Engineer: The target is a winged helix-turn-helix transcriptional regulator from Thiotrichales, possibly just one domain of it: MATKTDNSQIGLDTIDRKLLRELQRNSKITNAELAKLVNLSPTPCLERVKRLQEQGYIERYTAILNPDKLGYNLLAFIEITLDRTNRNVFDEFAVFVKQIDAIQECHMIAGGFDYLVKARFKTMKEYRQFLGTTFGNHPAILSTKTYVVMESVKENSPLAIVK

The starting design is an 83-residue minibinder: RRLVAEMSFDRRRRALSVGGRRFAVRDGELTYYDLGGRLRTKVLAAPPRDSDEALRAILARAAPAFDEFERVFRRFLAERRAR

Co-folded model of the target and the binder:
């Protein structure tokens, strides 16, 4: 077994890493253009991209939408504290949040509360409905604290892939 | 920029805060500060049986406070876009 420090030991070589960087910049790039950027012919380039996806380095392709242009002007981060008297409450809460379209992210936090939720709404009326009928009525939720975002300075930045 | 308000909900205390304005239900009474800063108490016609009913009663009374928060937020957004 080799003890070398080359990049093949972590499952990615230099070409793979450049492919990932270029695809994060523009995943609609043609295979011909991508191959040219990494100095490969189209067939081996395509095979590498397929392998990166099959191996799970590329999770999926998606579009990043502009929320403000679509009327989703209200971005909120919500701290959630759960009632810990039921040992299944965390698993049940995780299933519950996955069904809520307004919630974009939900993360278990090591700290003074249990989950940090990122959610988007068009209006405060939608937030009120979310709080009163969809989310705030969930019996495991003891308390919430909501921070409305006044300005997003940096969001959806690509992963920094080492050369 | 000044955060106009945090918003919070506490099930055990049967309380909600929006825009610095606290709403709470205790013993069939809803207590809150109105938009002018005056303390108000309203006896609920149907006292809440549980904390979920208390939250619904609070949200019904809190609508003007949520509307005021949104007006301030929208003004802030409009001022930033004009720059």
């Amino acid at each position: 077994m080799a003890t070398k420090t080359d990049n093949s030991q972590i499952g990615l070589d230099t070409i793979d890493r450049k492919l990932l960087r270029e695809l994060q910049r523009n995943s609609k790039i043609t295979n011909a253009e991508l191959a040219k950027l990494v100095n490969l012919s189209p067939t081996p380039c395509l095979e590498r991209v397929k392998r990166l996806q099959e191996q799970g380095y590329i999770e999926r392709y998606t579009a990043i939408l502009n929320p403000d242009k679509l009327g989703y002007n209200l971005l909120a981060f919500i701290e959630i504290t759960l009632d810990r008297t039921n040992r299944n409450v965390f698993d049940e809460f995780a299933v519950f949040v996955k069904q809520i379209d307004a919630i974009q992210e939900c993360h278990m936090i090591a700290g003074g509360f249990d989950y940090l939720v990122k959610a988007r709404f068009k209006t405060m009326k939608e937030y009120r409905q979310f709080l009163g009928t969809t989310f705030g009525n969930h019996p495991a939720i003891l308390s919430t604290k909501t921070y409305v975002v006044m300005e997003s300075v940096k969001e959806n930045s690509p992963l920094a892939i080492v050369k | 920029r000044r955060l106009v308000a945090e918003m919070s909900f506490d099930r055990r205390r049967r309380a909600l805060s929006v825009g610095g304005r606290r709403f709470a239900v205790r013993d069939g009474e809803l207590t809150y500060y109105d938009l002018g800063g005056r303390l108000r108490t309203k006896v609920l016609a149907a006292p809440p049986r549980d904390s979920d009913e208390a939250l619904r009663a609070i949200l019904a009374r809190a609508a003007p406070a949520f509307d005021e928060f949104e007006r301030v937020f929208r003004r802030f957004l409009a001022e930033r876009r004009a720059r």

Where do they meet?

Analyst: The binder's first strand pairs with the target strand around T144 and T146, while its helix lies across target M124, Y127, V148 and M150. All structures and binding outcomes here are computed predictions, with no assay behind them.

Engineer: The first candidate is D67S+F76Y. Binder D67 has no lasting target contact, and F76 rests on target M150. What happens?

Analyst: Predicted binding is about the same, so the starting design remains the incumbent. S67 also lacks a partner, and Y76 keeps the M150 contact, suggesting that either ring serves.

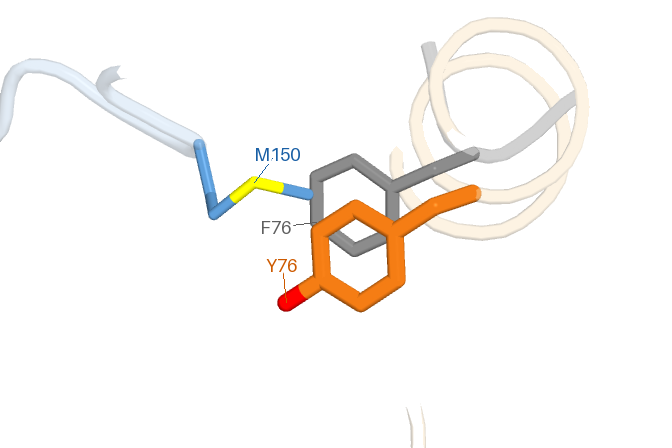
F76Y beside target M150, with the old side chain gray, the new one orange and the target blue. Dashes in these pictures mark polar contacts in a single prediction; the text follows the consensus of the predictions, so the two can differ.

Engineer: What about F66Q+E70K? Binder F66 touches target M124, Y127 and R128. E70 lies against target T123 and M124, hydrogen-bonding to the latter's backbone.

Analyst: Predicted affinity falls sharply, and the incumbent stays. No reliable pose emerges. Losing both a hydrophobic ring and a hydrogen-bond acceptor around M124 is a plausible cause.

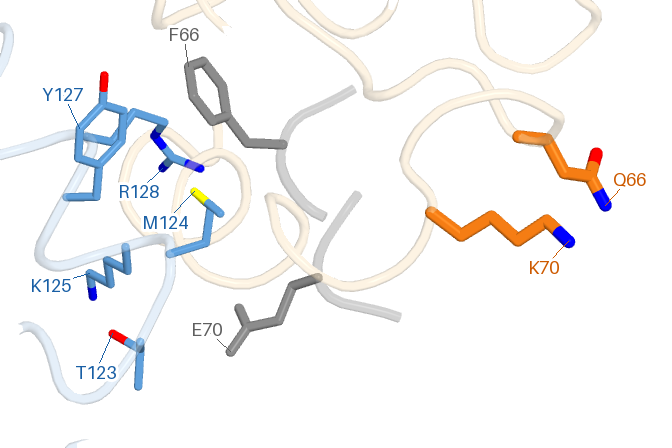
F66Q+E70K laid onto the earlier design's pose, near target T123, M124, Y127 and R128.

Engineer: And F9W+L77R? Binder F9 pairs backbone to backbone with target T144, while L77 only grazes target N73 and M150.

Analyst: Predicted binding is stronger, making this the incumbent. W9 keeps the backbone bond. R77 forms a salt bridge with target D68 and a hydrogen bond to the target N73 backbone. Binder L55 gains contact with target L131, though binder R74 loses its bond to N73. The new polar contacts may explain the gain, but neither swap is tested alone.

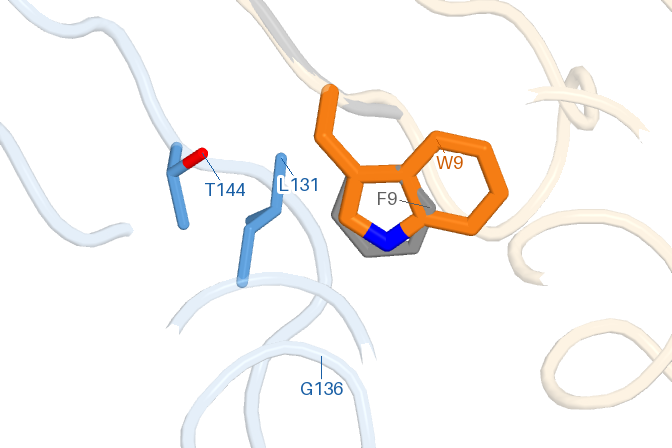
F9W with target L131, G136 and T144.

Engineer: How does F66E+E70R fare? It replaces the same ring and carboxylate beside target M124.

Analyst: It is predicted to bind far more weakly and is dropped. There is no trustworthy pose to inspect. A charge probably suits the hydrophobic patch poorly, and arginine cannot accept a backbone hydrogen bond as glutamate can.

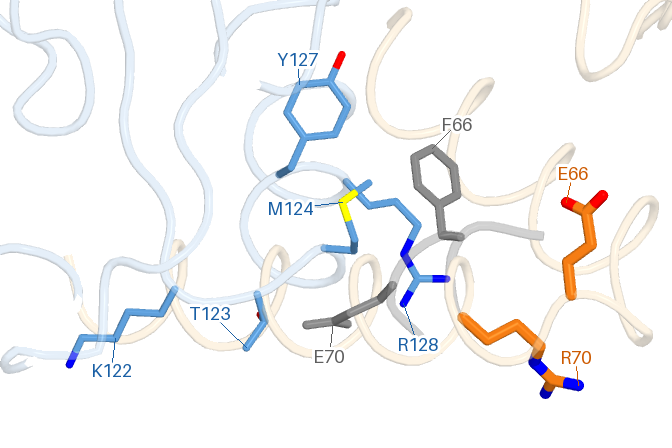
F66E+E70R laid onto the earlier design's pose, near target T123, M124, Y127 and R128.

Engineer: Take R56Q+R77Y. Binder R56 brushes target G132 and N137, and R77 holds target D68 and the N73 backbone.

Analyst: Predicted affinity holds level, so the incumbent stands. Q56 hydrogen-bonds to the G132 backbone, while Y77 bonds to D68 and leans on D68 and N73. Binder R74 regains its N73 bond, but binder L59 leaves target L131. These exchanges may cancel out.

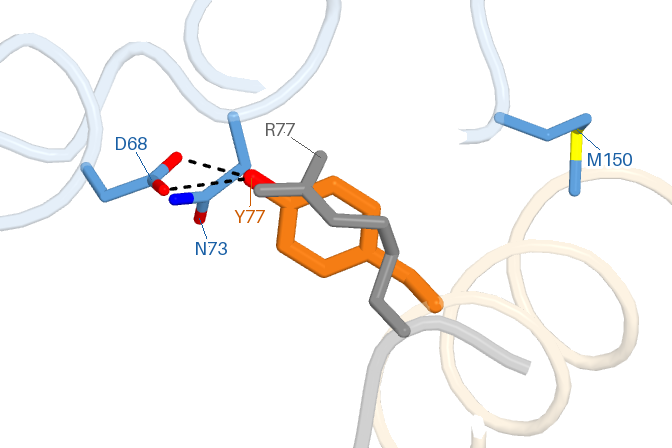
R77Y with target D68, N73 and M150.

Engineer: What of D52N+F66M? Binder D52 skims target G136 and N137, and F66 sits against target M124, Y127 and R128.

Analyst: Predicted affinity rises, and both swaps carry forward. N52 remains peripheral, and M66 keeps M124 and R128. Binder A63 and D67 now engage R128, the latter through a salt bridge, and binder R56 meets target G132. Binder A5 loses its backbone bond to target V148 and contact with M150. Flexible, nonpolar methionine may let the helix settle differently, though N52 could contribute.

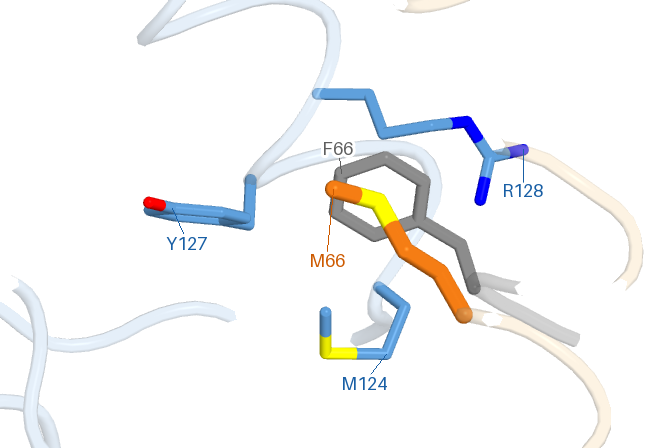
F66M with target M124, Y127 and R128.

Engineer: Next is A5G+M7F. Binder A5 makes only glancing contact with target T146, Y147 and V148. M7 touches target M124 and Y127 and pairs with the T146 backbone.

Analyst: This candidate is predicted to bind more tightly and becomes the incumbent. G5 restores the backbone bond to V148. F7 keeps methionine's contacts and adds packing against T146 and V148, while binder F69 loses target M150. The ring may fill the patch better while glycine eases strand pairing, but their shares are unresolved.

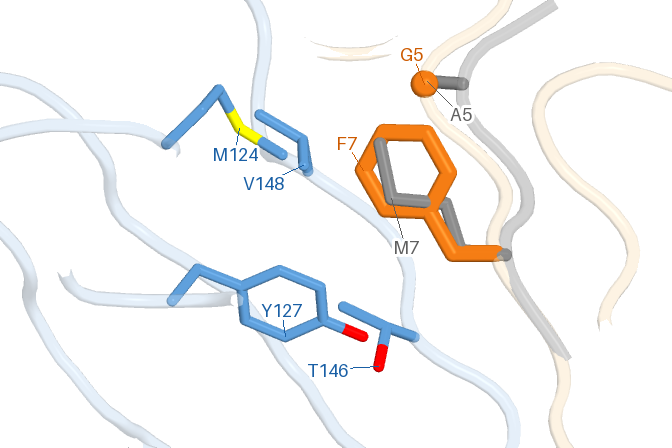
A5G+M7F with target M124, Y127, T146 and V148.

Engineer: And R77K+R81Q? Binder R77 engages target D68 and the N73 backbone, while R81 scarcely reaches D68.

Analyst: Predicted binding is essentially unchanged, and neither swap is kept. K77 preserves the salt bridge without the backbone bond, so that bond seems dispensable. Q81 stays marginal.

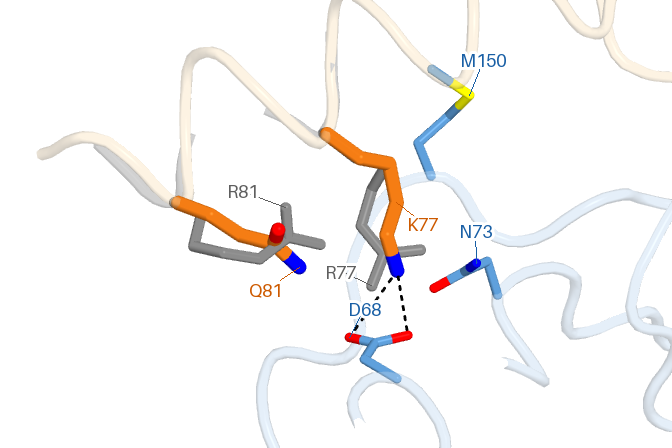
R77K+R81Q with target D68, N73 and M150.

Engineer: Consider E6V+A63Y. Binder E6 lies along target K145 and Y147, forming a salt bridge with the lysine, and A63 touches target R128.

Analyst: Predicted binding is weaker, so the incumbent remains. V6 and Y63 keep those neighbors, but the salt bridge goes, as does binder R74's bond to target N73. New contacts from binder N52 to target N137 and binder L55 to target G136 apparently do not compensate. The lost bonds or tyrosine's bulk could be responsible.

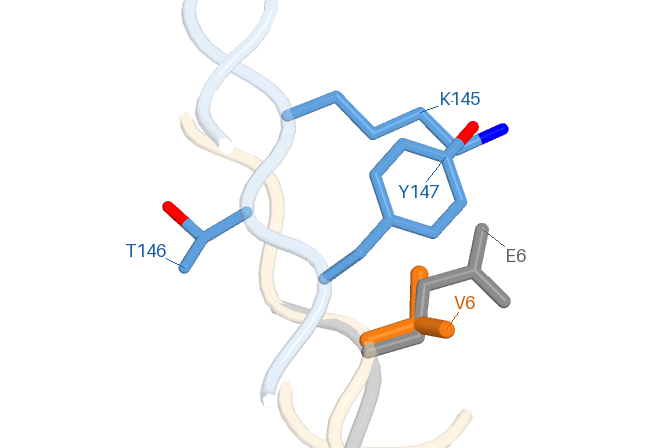
E6V with target K145, T146 and Y147.

Engineer: What does R38E+F73Y do? Binder R38 has no stable target partner, while F73 nestles among target N73, L74, V148 and M150.

Analyst: It leaves predicted affinity about level and the incumbent in place. E38 stays unengaged. Y73 retains the hydrophobic contacts and hydrogen-bonds to the backbones of target N73 and V149, while binder R77 loses its N73 bond. The new bonds may merely repay that loss and the cost of removing water from the hydroxyl.

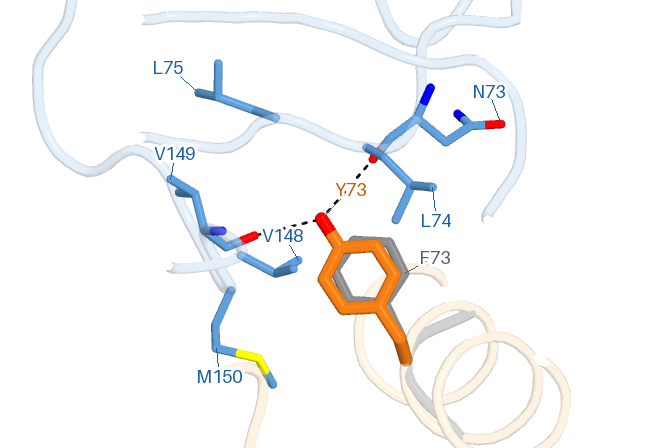
F73Y with target N73, L74, V148, V149 and M150.

Engineer: How about F69M+E70R? Binder F69 covers target M124 and V148, and E70 touches target T123 and bonds to the M124 backbone.

Analyst: Predicted affinity falls, and the pair is discarded. M69 finds no lasting contact. R70 still touches M124 but loses that backbone bond, instead bonding to target N73 and touching L74. Binder F73 loses both of those residues, and binder R74 its N73 bond. Arginine seems to displace its neighbors while the missing ring leaves hydrophobic surface uncovered.

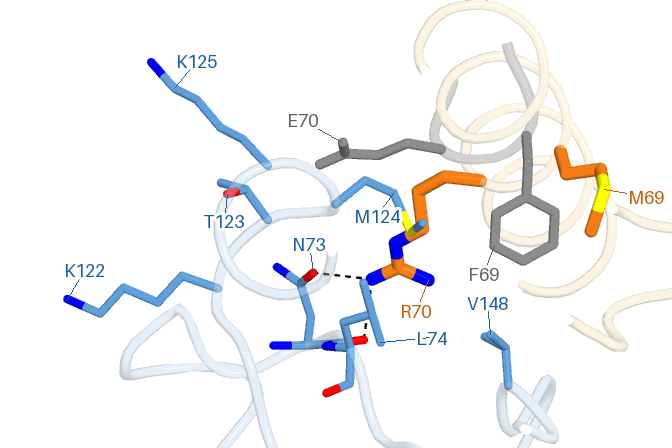
F69M+E70R with target N73, L74, T123, M124 and V148.

Engineer: Then R11M+R77F? Binder R11 hydrogen-bonds to the backbones of target G136, H138 and I141, and both pairs with and rests on L142. R77 holds target D68 and N73.

Analyst: The candidate is predicted to bind more weakly and is set aside. M11 keeps only the L142 contacts, F77 merely touches D68, and binder R80 loses its salt bridge to target E151. Methionine's side chain cannot donate hydrogen bonds to backbone carbonyls, a likely cost, though the lost salt bridges may also matter.

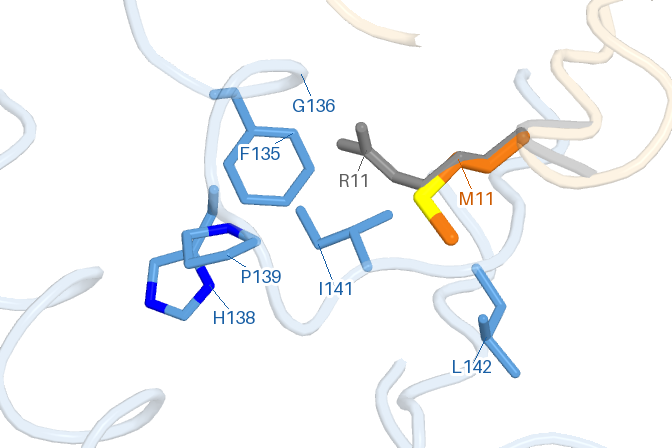
R11M with target G136, H138, I141 and L142.

Engineer: What about F76Y+R80I? Binder F76 rests on target M150, and R80 pairs its charge with target E151.

Analyst: Predicted binding hardly moves, and the incumbent holds. Y76 keeps M150, and I80 touches E151 without a salt bridge. Binder R77 gains packing and a backbone bond at M150, perhaps offsetting the losses, which also include binder E6's hold on target K145 and binder F73's contact with target N73.

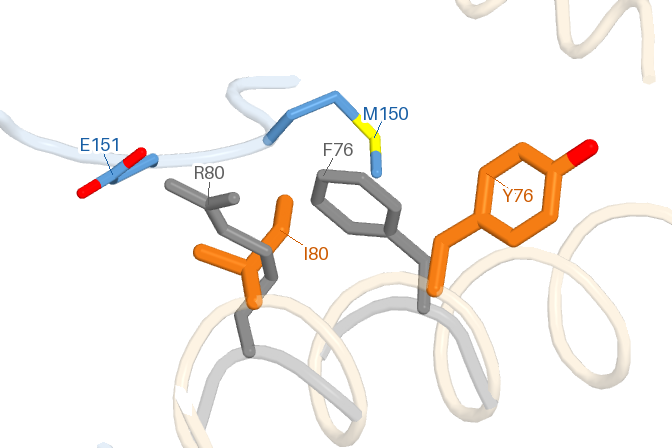
F76Y+R80I with target M150 and E151.

Engineer: And F7M+M66F, which restores two starting residues? Binder F7 contacts target M124, Y127, T146 and V148, and M66 contacts target M124 and R128.

Analyst: Predicted binding is weaker, so F7 and M66 stay. F66 regains Y127, but M7 loses packing against T146 and V148 while keeping its backbone bond. Binder G5's bond to V148, E6's salt bridge and L55's contact with target L131 also go. This shared patch appears to prefer the ring on the strand and methionine on the helix.

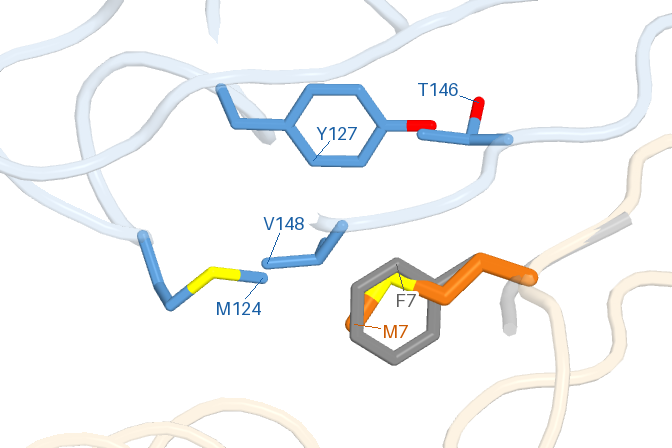
F7M with target M124, Y127, T146 and V148.

Engineer: Take E6R+S8V. Binder E6 forms a salt bridge with target K145 and touches Y147, while S8 also lies against K145.

Analyst: Predicted affinity is much the same, and the incumbent is retained. R6 brings a like charge near K145 but lies against Y147 and hydrogen-bonds to it. V8 keeps K145, and binder F69 regains target M150. The salt bridge therefore looks replaceable when other contacts compensate.

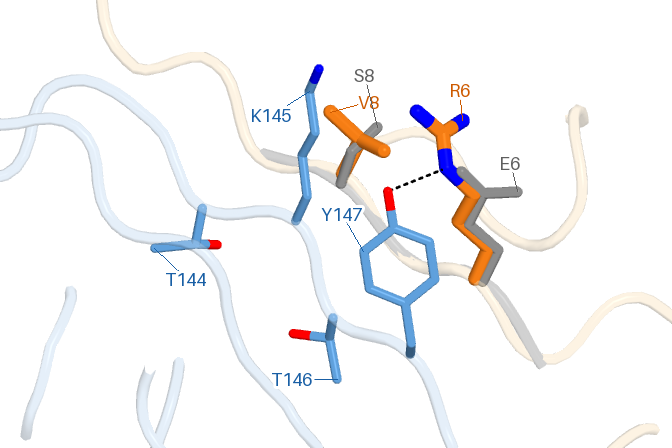
E6R+S8V with target T144, K145, T146 and Y147.

Engineer: What happens with D67A+F69Y? Binder D67 forms a salt bridge with target R128, and F69 covers target M124 and V148.

Analyst: Predicted affinity falls, and neither swap is adopted. A67 loses touch with the target, while Y69 keeps the ring's contacts. Binder G5 loses its V148 bond, and binder L55 leaves target L131 and G132. The missing salt bridge or the added hydroxyl may shift the binder. D67S was tolerated earlier, but before this bridge had formed.

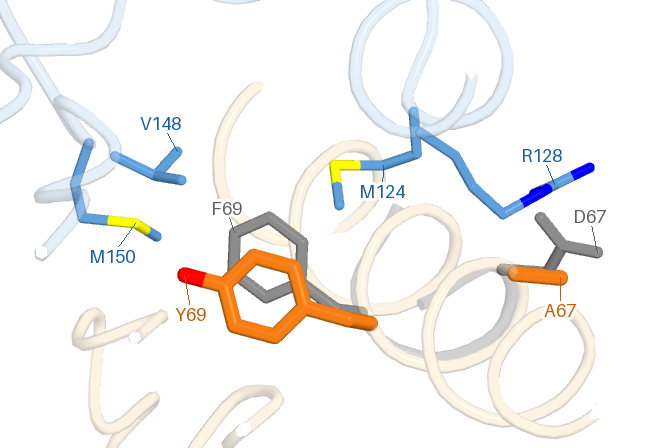
D67A+F69Y with target M124, R128, V148 and M150.

Engineer: Which design is best overall?

Analyst: The incumbent, carrying A5G+M7F+F9W+D52N+F66M+L77R, is predicted to bind far more tightly than the start, with a confidently modelled interface. Its sequence is: RRLVGEFSWDRRRRALSVGGRRFAVRDGELTYYDLGGRLRTKVLAAPPRDSNEALRAILARAAPAMDEFERVFRRFRAERRAR

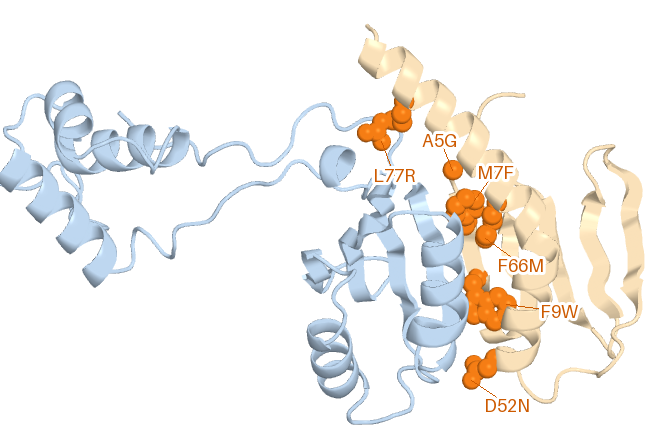
The whole final complex, with the target pale blue, the binder pale orange and side chains that differ from the start as orange spheres.

Engineer: So what does this target want from a binder?

Analyst: The swaps come in pairs, so preferences at single positions are inferences. The predictions favor backbone pairing from binder G5, F7, W9 and R11 to target V148, T146, T144 and L142, with R11 also donating hydrogen bonds to the adjoining target loop. They favor hydrophobic cover over target M124 and V148 from binder F7, M66, F69 and a ring at 73. Around that core, they favor binder E70 at the M124 backbone, D67 opposite target R128, and a positive or hydrogen-bonding side chain at 77 facing target D68.

Binder positions 76, 80 and 81 appear tolerant. The predictions disfavor stripping the polar groups from 11 and 77 together and, above all, combining a polar or charged residue at 66 with a positive one at 70.